Client: The target is a Calx-beta domain-containing protein from Gammaproteobacteria.

Target sequence: MLSSRHYDTVTFDVRDNATMLFFARTSAAGDIEDYLLLMRADGEDLDESIYLEINENQFAGHDLIQEARMTGNMLTLELREPVAELDGASEIVLTFDDSPENRSSIKSGALRVLGNTLAGGHA

Starting nanobody: QLQLVESGGGLVQAGGSLRLSCTASGSSLGMGWFRQGPGKEREFVAYIPVRSGATYYADSVKGRFTISRDNAKNTLYLQMNSLKSEDTAVYYCAAFTLVNRELDYVWGKGTRVTVSS

Structure prediction before any mutation:
């Protein structure tokens, strides 16, 4: 069971001890229709848990991702257990617009926020 | 321009409670609290998205602190219970939004919390 979604914007930000990888879908007018946020707090005691939020489903939690896989413009998040708010899905498959800006953000942000959870992301 | 104003800081005895407020002058996607203790780097405390009731806490405050939001007042709260001397810090409200398809972080000026032993 999987949940699929597409985003036009990928952005990445590291401020203080928090890293955010942000996927947004925008309307023609520029309003945000949905977003998916991955966040990792990098404090002395805080850098182990990955926060996941999906705005459209009003869903958020931490430590939910068992493994992440990146292929081209597709990111797959394998979940530790099915999520009721995603209709019982145990995988999230997201795609994003293939642009230089989005590729740069995903390249910089994915390893930093996902770390060892990202398959093939060792060192 | 989004602006954040914190209030509610002060002097409190260990074991006591304090409630911080942060009023936003505009919209954001999510808000949180950070803190900076004497001689330390700023650290994450708690986060709440605007459209969801889910919350995320630093391990050091789990079970003692509660983040909440009043959407009608555009106000973020941090309820701090069972305070310890190590909670002494300047507490900053933070919010993020998108500007020209990029994340933009806004910080308040901070409110000081001092926990006396």
């Amino acid at each position: 069971m999987l949940s699929s979604r597409h985003y036009d914007t990928v952005t990445f930000d590291v401020r203080d001890n928090a890293t955010m990888l942000f996927f947004a879908r925008t309307s023609a007018a520029g309003d945000i229709e949905d977003y998916l946020l991955l966040m990792r707090a990098d404090g002395e005691d805080l850098d182990e848990s990955i926060y996941l939020e999906i705005n459209e489903n009003q869903f958020a939690g931490h430590d939910l991702i068992q493994e992440a896989r990146m292929t081209g413009n597709m990111l797959t998040l394998e979940l530790r257990e099915p999520v009721a708010e995603l209709d019982g899905a145990s995988e999230i498959v997201l795609t994003f617009d293939d642009s230089p800006e989005n590729r740069s953000s995903i390249k910089s942000g994915a390893l930093r926020v996902l770390g060892n959870t990202l398959a093939g992301g060792h060192a | 321009q989004l602006q954040l104003v914190e209030s509610g800081g002060g002097l409190v005895q260990a074991g006591g409670s304090l409630r911080l407020s942060c009023t936003a002058s505009g919209s954001s996607l999510g808000m949180g609290w950070f803190r900076q203790g004497p001689g330390k780097e700023r650290e994450f405390v708690a986060y709440i998205p605007v459209r969801s009731g889910a919350t995320y806490y630093a391990d050091s405050v789990k079970g003692r602190f509660t983040i909440s939001r009043d959407n009608a007042k555009n106000t973020l709260y941090l309820q701090m219970n069972s305070l310890k001397s190590e909670d002494t810090a300047v507490y900053y409200c933070a919010a993020f939004t998108l500007v020209n398809r990029e994340l933009d972080y806004v910080w308040g000026k901070g409110t000081r919390v001092t926990v006396s032993s």

Consultant: Every structure and binding outcome discussed here is computed rather than measured.

Client: Does the binder substitution R101K weaken binding?

Consultant: Yes, it is predicted to. Binder R101 forms a salt bridge with target D8 and hydrogen-bonds to and rests against target T9. Lysine keeps the charge but has fewer hydrogen-bond donors, which may matter in this design. The mutant has no reliable pose, so that remains a guess.

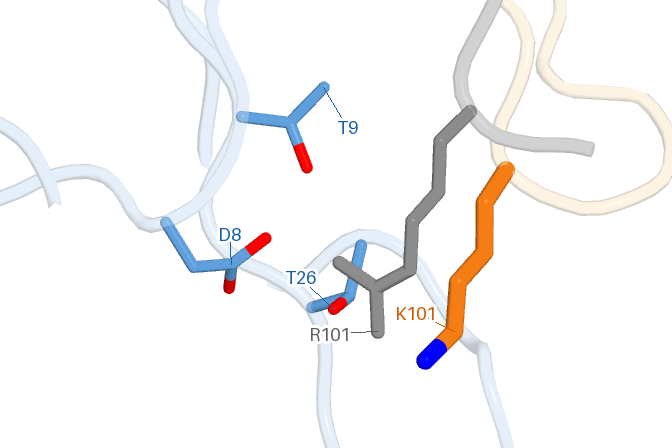
R101K is shown with the old side chain in gray, the new one in orange, and target D8, T9 and T26 in blue. Only one of the repeated predictions is pictured each time, with dashes for its possible hydrogen bonds; the discussion ignores those that don't recur across predictions.

Client: What is the expected binding outcome of L103H/Y105E?

Consultant: Probably diminished binding. Binder L103 lies against target T11, D13 and F22, and binder Y105 against target D13, R15 and M20. The mutant cannot be placed with confidence. It may suffer from losing nonpolar surface or from putting an acid near target D13, but neither substitution can be singled out.

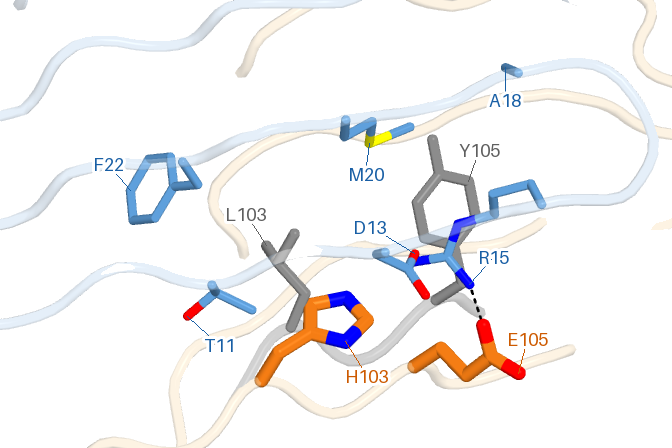
L103H/Y105E is shown with target T11, D13, R15, M20 and F22.

Client: Which better describes the L29F mutant: a stronger binder than the running best, or a weaker one?

Consultant: A much stronger binder, by prediction, and it becomes the running best. Binder L29 touches target F22 and I32. Phenylalanine meets target M20, F22 and Y35, and a backbone hydrogen bond forms with Y35. The ring probably fills this aromatic, nonpolar patch better, even though binder F34 loses target A18 and binder F96 loses target F22.

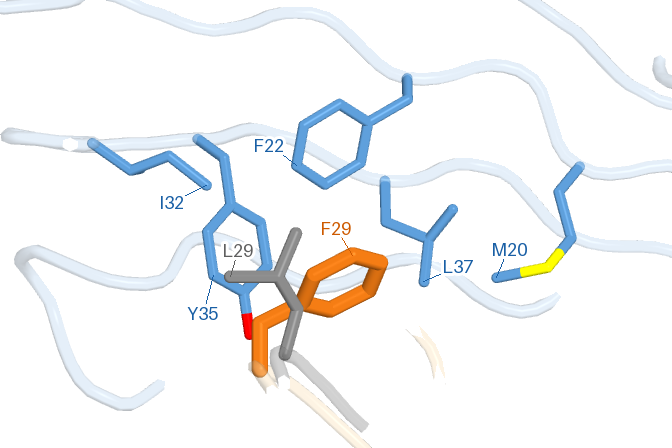
L29F is shown with target M20, F22, I32, Y35 and L37.

Client: I'm tempted to drop G30N from the panel. Would that mean missing a better binder?

Consultant: No, drop it; predicted binding declines sharply. Binder G30 has no steady contact with the target, and the mutant's pose is uncertain, so contacts don't explain the loss. Glycine may allow a backbone shape or a close fit that a side chain prevents.

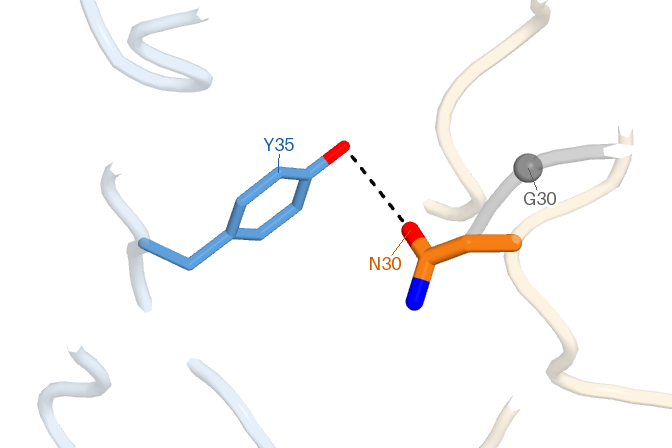
G30N is shown with target Y35.

Client: Does T97R/R101K weaken binding?

Consultant: No, it is predicted to strengthen it, and both substitutions join the running best. Binder position 97 makes no steady target contact before or after. K101 still touches target T9 but gives up arginine's salt bridge to target D8 and hydrogen bonds to T9 and T26. These contacts don't explain the gain. T97R may help indirectly, but the lone R101K mutant lacks L29F, so the comparison is not clean.

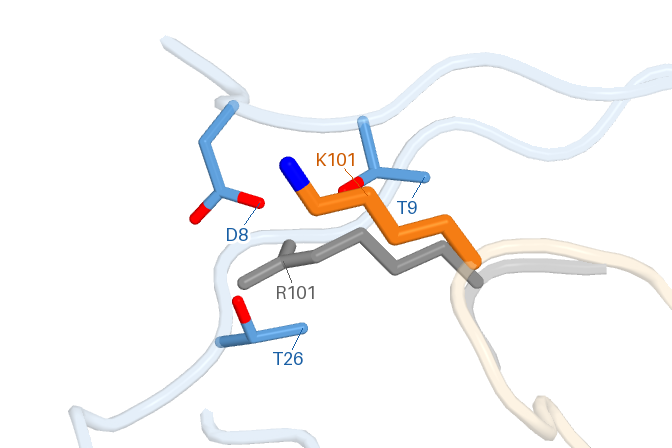
R101K is shown with target D8, T9 and T26.

Client: What should I expect from L98V?

Consultant: Probably greatly diminished binding. Binder L98 sits against target F22 and I32, and no dependable pose emerges with valine. Being shorter and branched next to the backbone, valine may fail to reach that nonpolar patch.

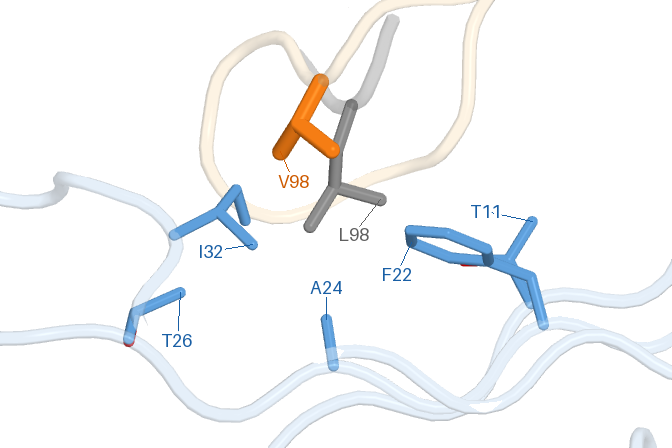
L98V is shown with target T11, F22, A24, T26 and I32.

Client: Is F96M a stronger binder than the running best, or a weaker one?

Consultant: Neither; it is predicted to bind about equally, so F96 stays. Both side chains contact target M20, suggesting that methionine can supply the same nonpolar surface. Elsewhere, binder Y47 gains target M20 and binder Y105 hydrogen-bonds to target D13, while binder L103 loses target F12.

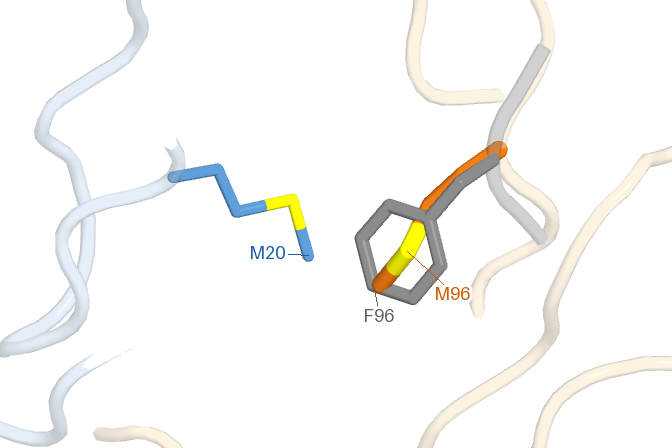
F96M is shown with target M20.

Client: Would dropping Y56L/L98M mean missing a better binder?

Consultant: No, drop it; modelled binding falls steeply. Binder Y56 nestles among target M39, A41, Y51 and H62 and hydrogen-bonds to the target backbone at A41 and S49. A leucine side chain cannot make such bonds, and methionine may fit target F22 and I32 differently from binder L98. The pose is unresolved, and either substitution could be responsible.

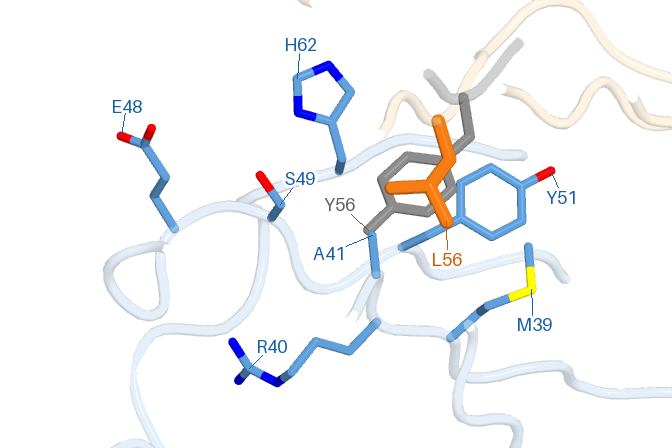
Y56L is shown with target M39, A41, S49, Y51 and H62.

Client: Does F96V/L98V weaken binding?

Consultant: Yes, severely in the prediction, with no trustworthy pose. Both side chains shrink, which plausibly leaves gaps where binder F96 meets target M20 and binder L98 meets target F22 and I32. L98V alone is already very damaging, so this says little about F96V.

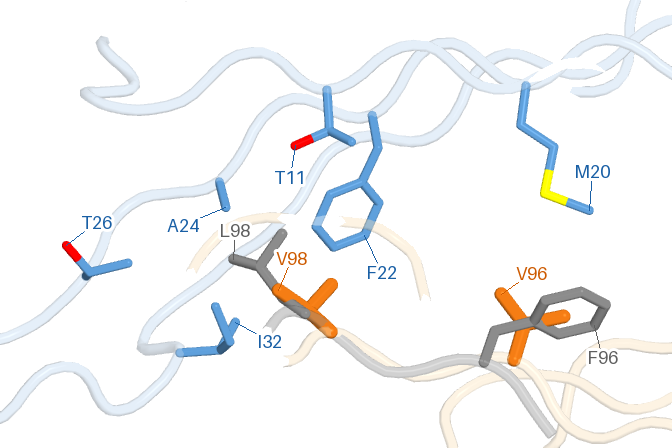
F96V/L98V is shown with target residues including M20, F22 and I32.

Client: What is the expected outcome of A54S?

Consultant: Probably diminished binding. Alanine and serine both touch target A60, so the contacts offer no explanation. One possibility is that the added hydroxyl is partly shielded from water without gaining a hydrogen-bond partner.

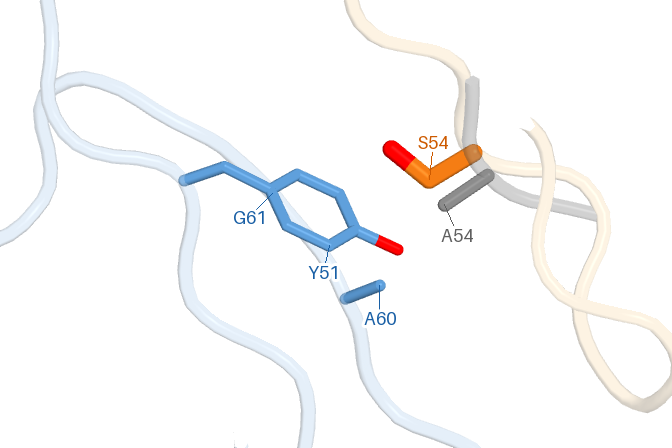
A54S is shown with target Y51, A60 and G61.

Client: Which describes G30P: stronger than the running best, or weaker?

Consultant: Much weaker, as modelled. Where glycine has no steady contact, proline only grazes target Y35. Meanwhile the neighboring binder F29 loses its packing against target F22 and Y35, and binder F34 loses target D16. With asparagine also faring badly, glycine's small size or flexibility seems necessary for seating F29.

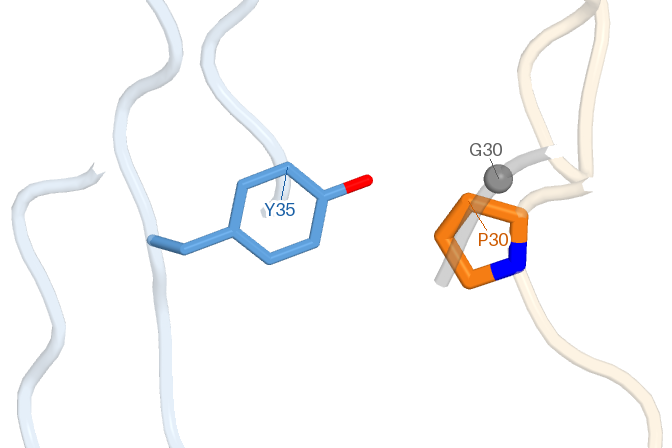
G30P is shown with target Y35.

Client: I'm tempted to leave out Y56W. Would I miss a better binder?

Consultant: No, leave it out; predicted binding drops a long way. Tryptophan keeps tyrosine's contacts with target M39, A41, Y51 and H62 and adds R40, but loses the hydrogen bonds to the target backbone at A41 and S49. Binder L103 also loses target T11 and F12. This suggests that a bigger ring cannot replace tyrosine's fit and hydrogen bonding.

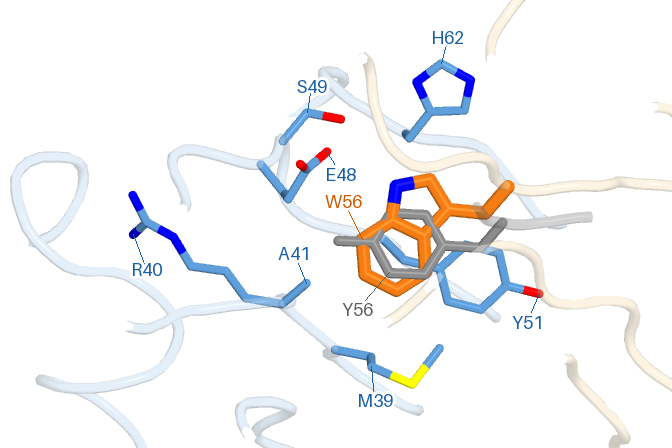
Y56W is shown with target M39, R40, A41, S49, Y51 and H62.

Client: Does R51E/Y56H weaken binding?

Consultant: Yes, the predicted loss is large, and the mutant cannot be reliably positioned. Binder R51 touches and hydrogen-bonds to target N55, and glutamate reverses its charge on a surface that includes the acidic target E53. Histidine may be too short to reproduce the backbone bonds of binder Y56. Either or both could matter.

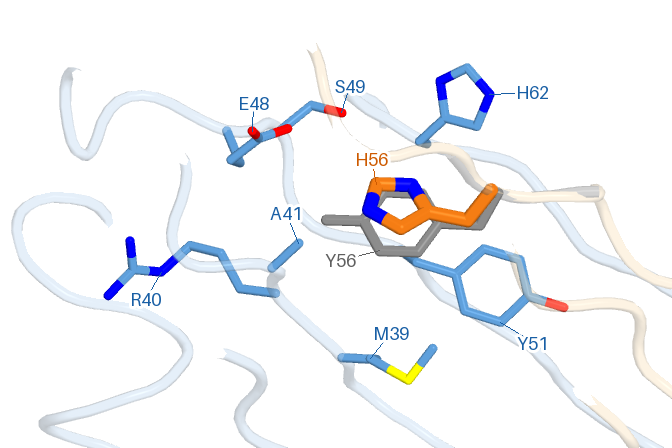
Y56H is laid onto the earlier design's pose, with target M39, A41, S49, Y51 and H62.

Client: What is the expected binding outcome of P49S?

Consultant: Probably greatly improved binding, and it joins the running best. Binder P49 simply rests against target E53, whereas serine hydrogen-bonds to it. Binder Y47 gains target M20 and binder R51 gains target I32 and Y35, while binder A54 loses target A60. A small hydroxyl likely suits the carboxylate, and removing proline may let nearby residues settle.

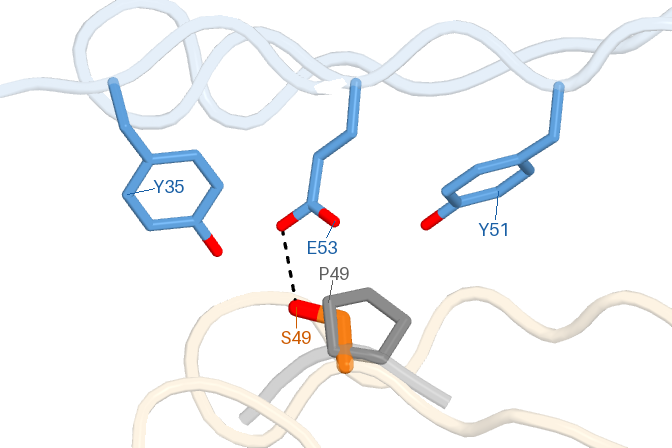
P49S is shown with target Y35, Y51 and E53.

Client: Is K101L a stronger or a weaker binder than the running best?

Consultant: Neither; predicted binding is about equal, so K101 stays. Both side chains touch target T9, although binder Y105 loses target M20 in the mutant. A positive charge at binder position 101 appears dispensable in this design.

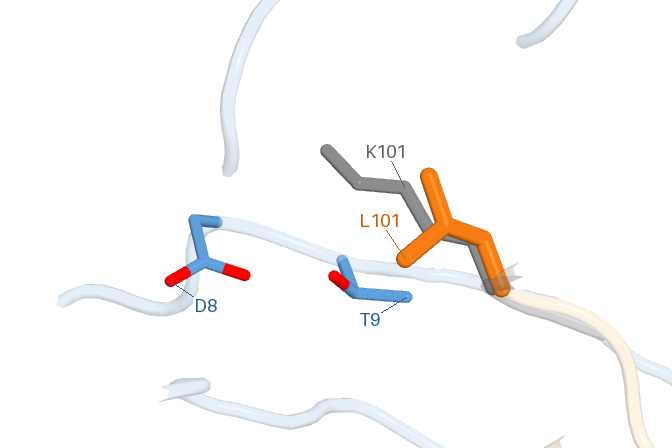
K101L is shown with target D8 and T9.

Client: If I drop S49Y, do I miss a better binder?

Consultant: No, expected binding declines heavily. Binder S49 hydrogen-bonds to target E53, and the tyrosine mutant has no convincing pose. Tyrosine also carries a hydroxyl, but on the end of a ring that is probably too bulky for this spot.

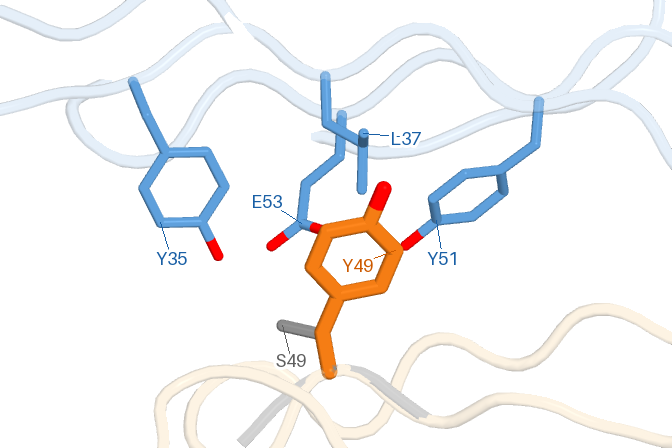
S49Y is laid onto the earlier design's pose, with target Y35, L37, Y51 and E53.

Client: Does R51T/L98F weaken binding?

Consultant: Yes, according to the prediction. Binder R51 lies along target I32, Y35 and N55 and hydrogen-bonds to N55, while threonine only brushes target Y35, E53, N55 and Q58. Binder F98 keeps leucine's contacts with target T9, F22 and I32 and adds T11 and A24, and binder Y105 loses target M20. Losing arginine's reach is a plausible cause, but phenylalanine's bulk could also contribute.

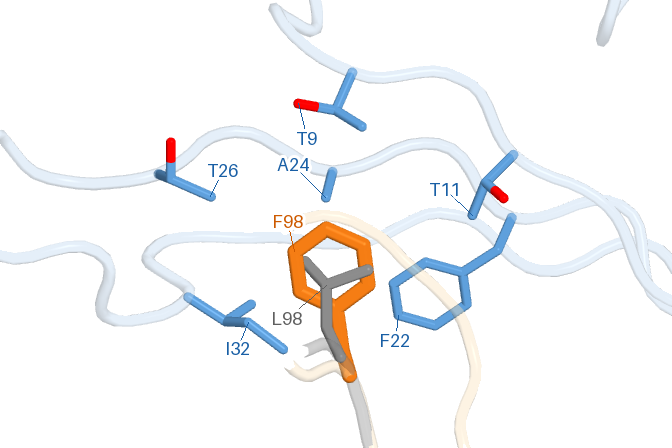
L98F is shown with target T9, T11, F22, A24 and I32.

Client: What is expected of F96M on the present running best?

Consultant: Probably unchanged binding, so F96 stays again. Methionine preserves the contact with target M20, while binder Y105 loses its own contact with that residue. An aromatic ring seems unnecessary at binder position 96.

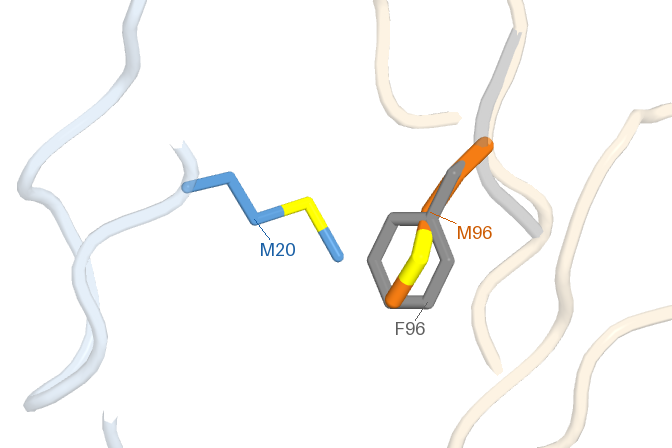
F96M is shown beside target M20.

Client: Which better describes F29I/F96M: a stronger binder than the running best, or a weaker one?

Consultant: A weaker one, by prediction. Binder I29 keeps phenylalanine's contacts with target F22 and Y35 and adds I32, and binder M96 still meets target M20. Binder S52 gains a hydrogen bond to target E53, but binder Y47 loses its own, and binder R51 stops packing against target N55. Since F96M alone is neutral, F29I is the likelier cause, perhaps because a flat ring fits these aromatic neighbors better than a branched chain.

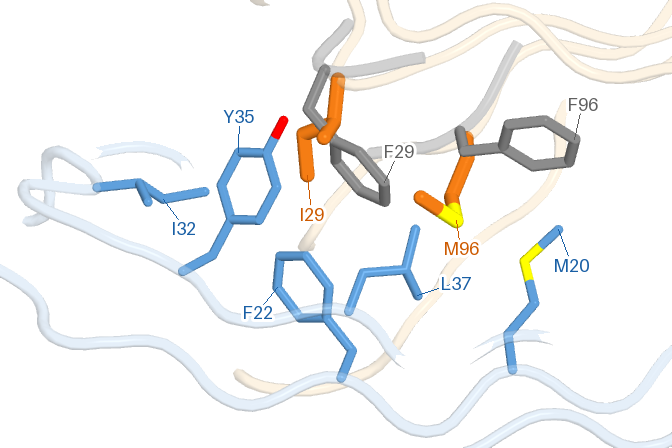
F29I/F96M is shown with target M20, F22, I32, Y35 and L37.

Client: Which design is best overall?

Consultant: The one carrying L29F/P49S/T97R/R101K. It is predicted to bind far better than the starting nanobody, with a confidently modelled interface.

Its sequence: QLQLVESGGGLVQAGGSLRLSCTASGSSFGMGWFRQGPGKEREFVAYISVRSGATYYADSVKGRFTISRDNAKNTLYLQMNSLKSEDTAVYYCAAFRLVNKELDYVWGKGTRVTVSS

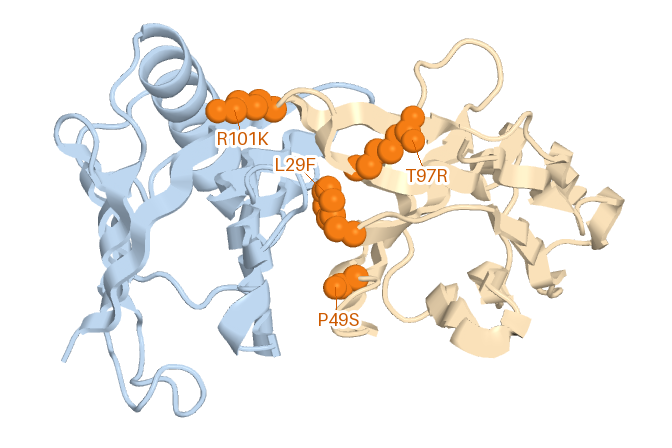
The whole final complex is shown with the target in pale blue, the binder in pale orange and the side chains that differ from the start as orange spheres.

Client: What does this target want from a binder?

Consultant: The predictions favor nonpolar cover for the patch around target M20, F22, I32 and Y35. On the binder, that means phenylalanine at 29, leucine at 98, and phenylalanine or methionine at 96. Binder L103 and Y105 extend the cover toward target D13.

They also favor well-placed hydrogen bonds: a small serine at binder 49 joining Y47 on target E53, a long arginine at binder 51 reaching target N55, and tyrosine at binder 56 bonding to the target backbone at A41 and S49. Binder R42 forms a salt bridge with target D16, though no mutant tests it. Binder position 101 accepts lysine or leucine in the best design, and the role of binder R97 is unexplained.

The predictions argue against replacing binder G30, shortening 98 to valine, or putting tyrosine at 49, serine at 54 or tryptophan at 56. Changes at binder 51, 103 and 105 also look unfavorable, though that evidence comes only from paired substitutions.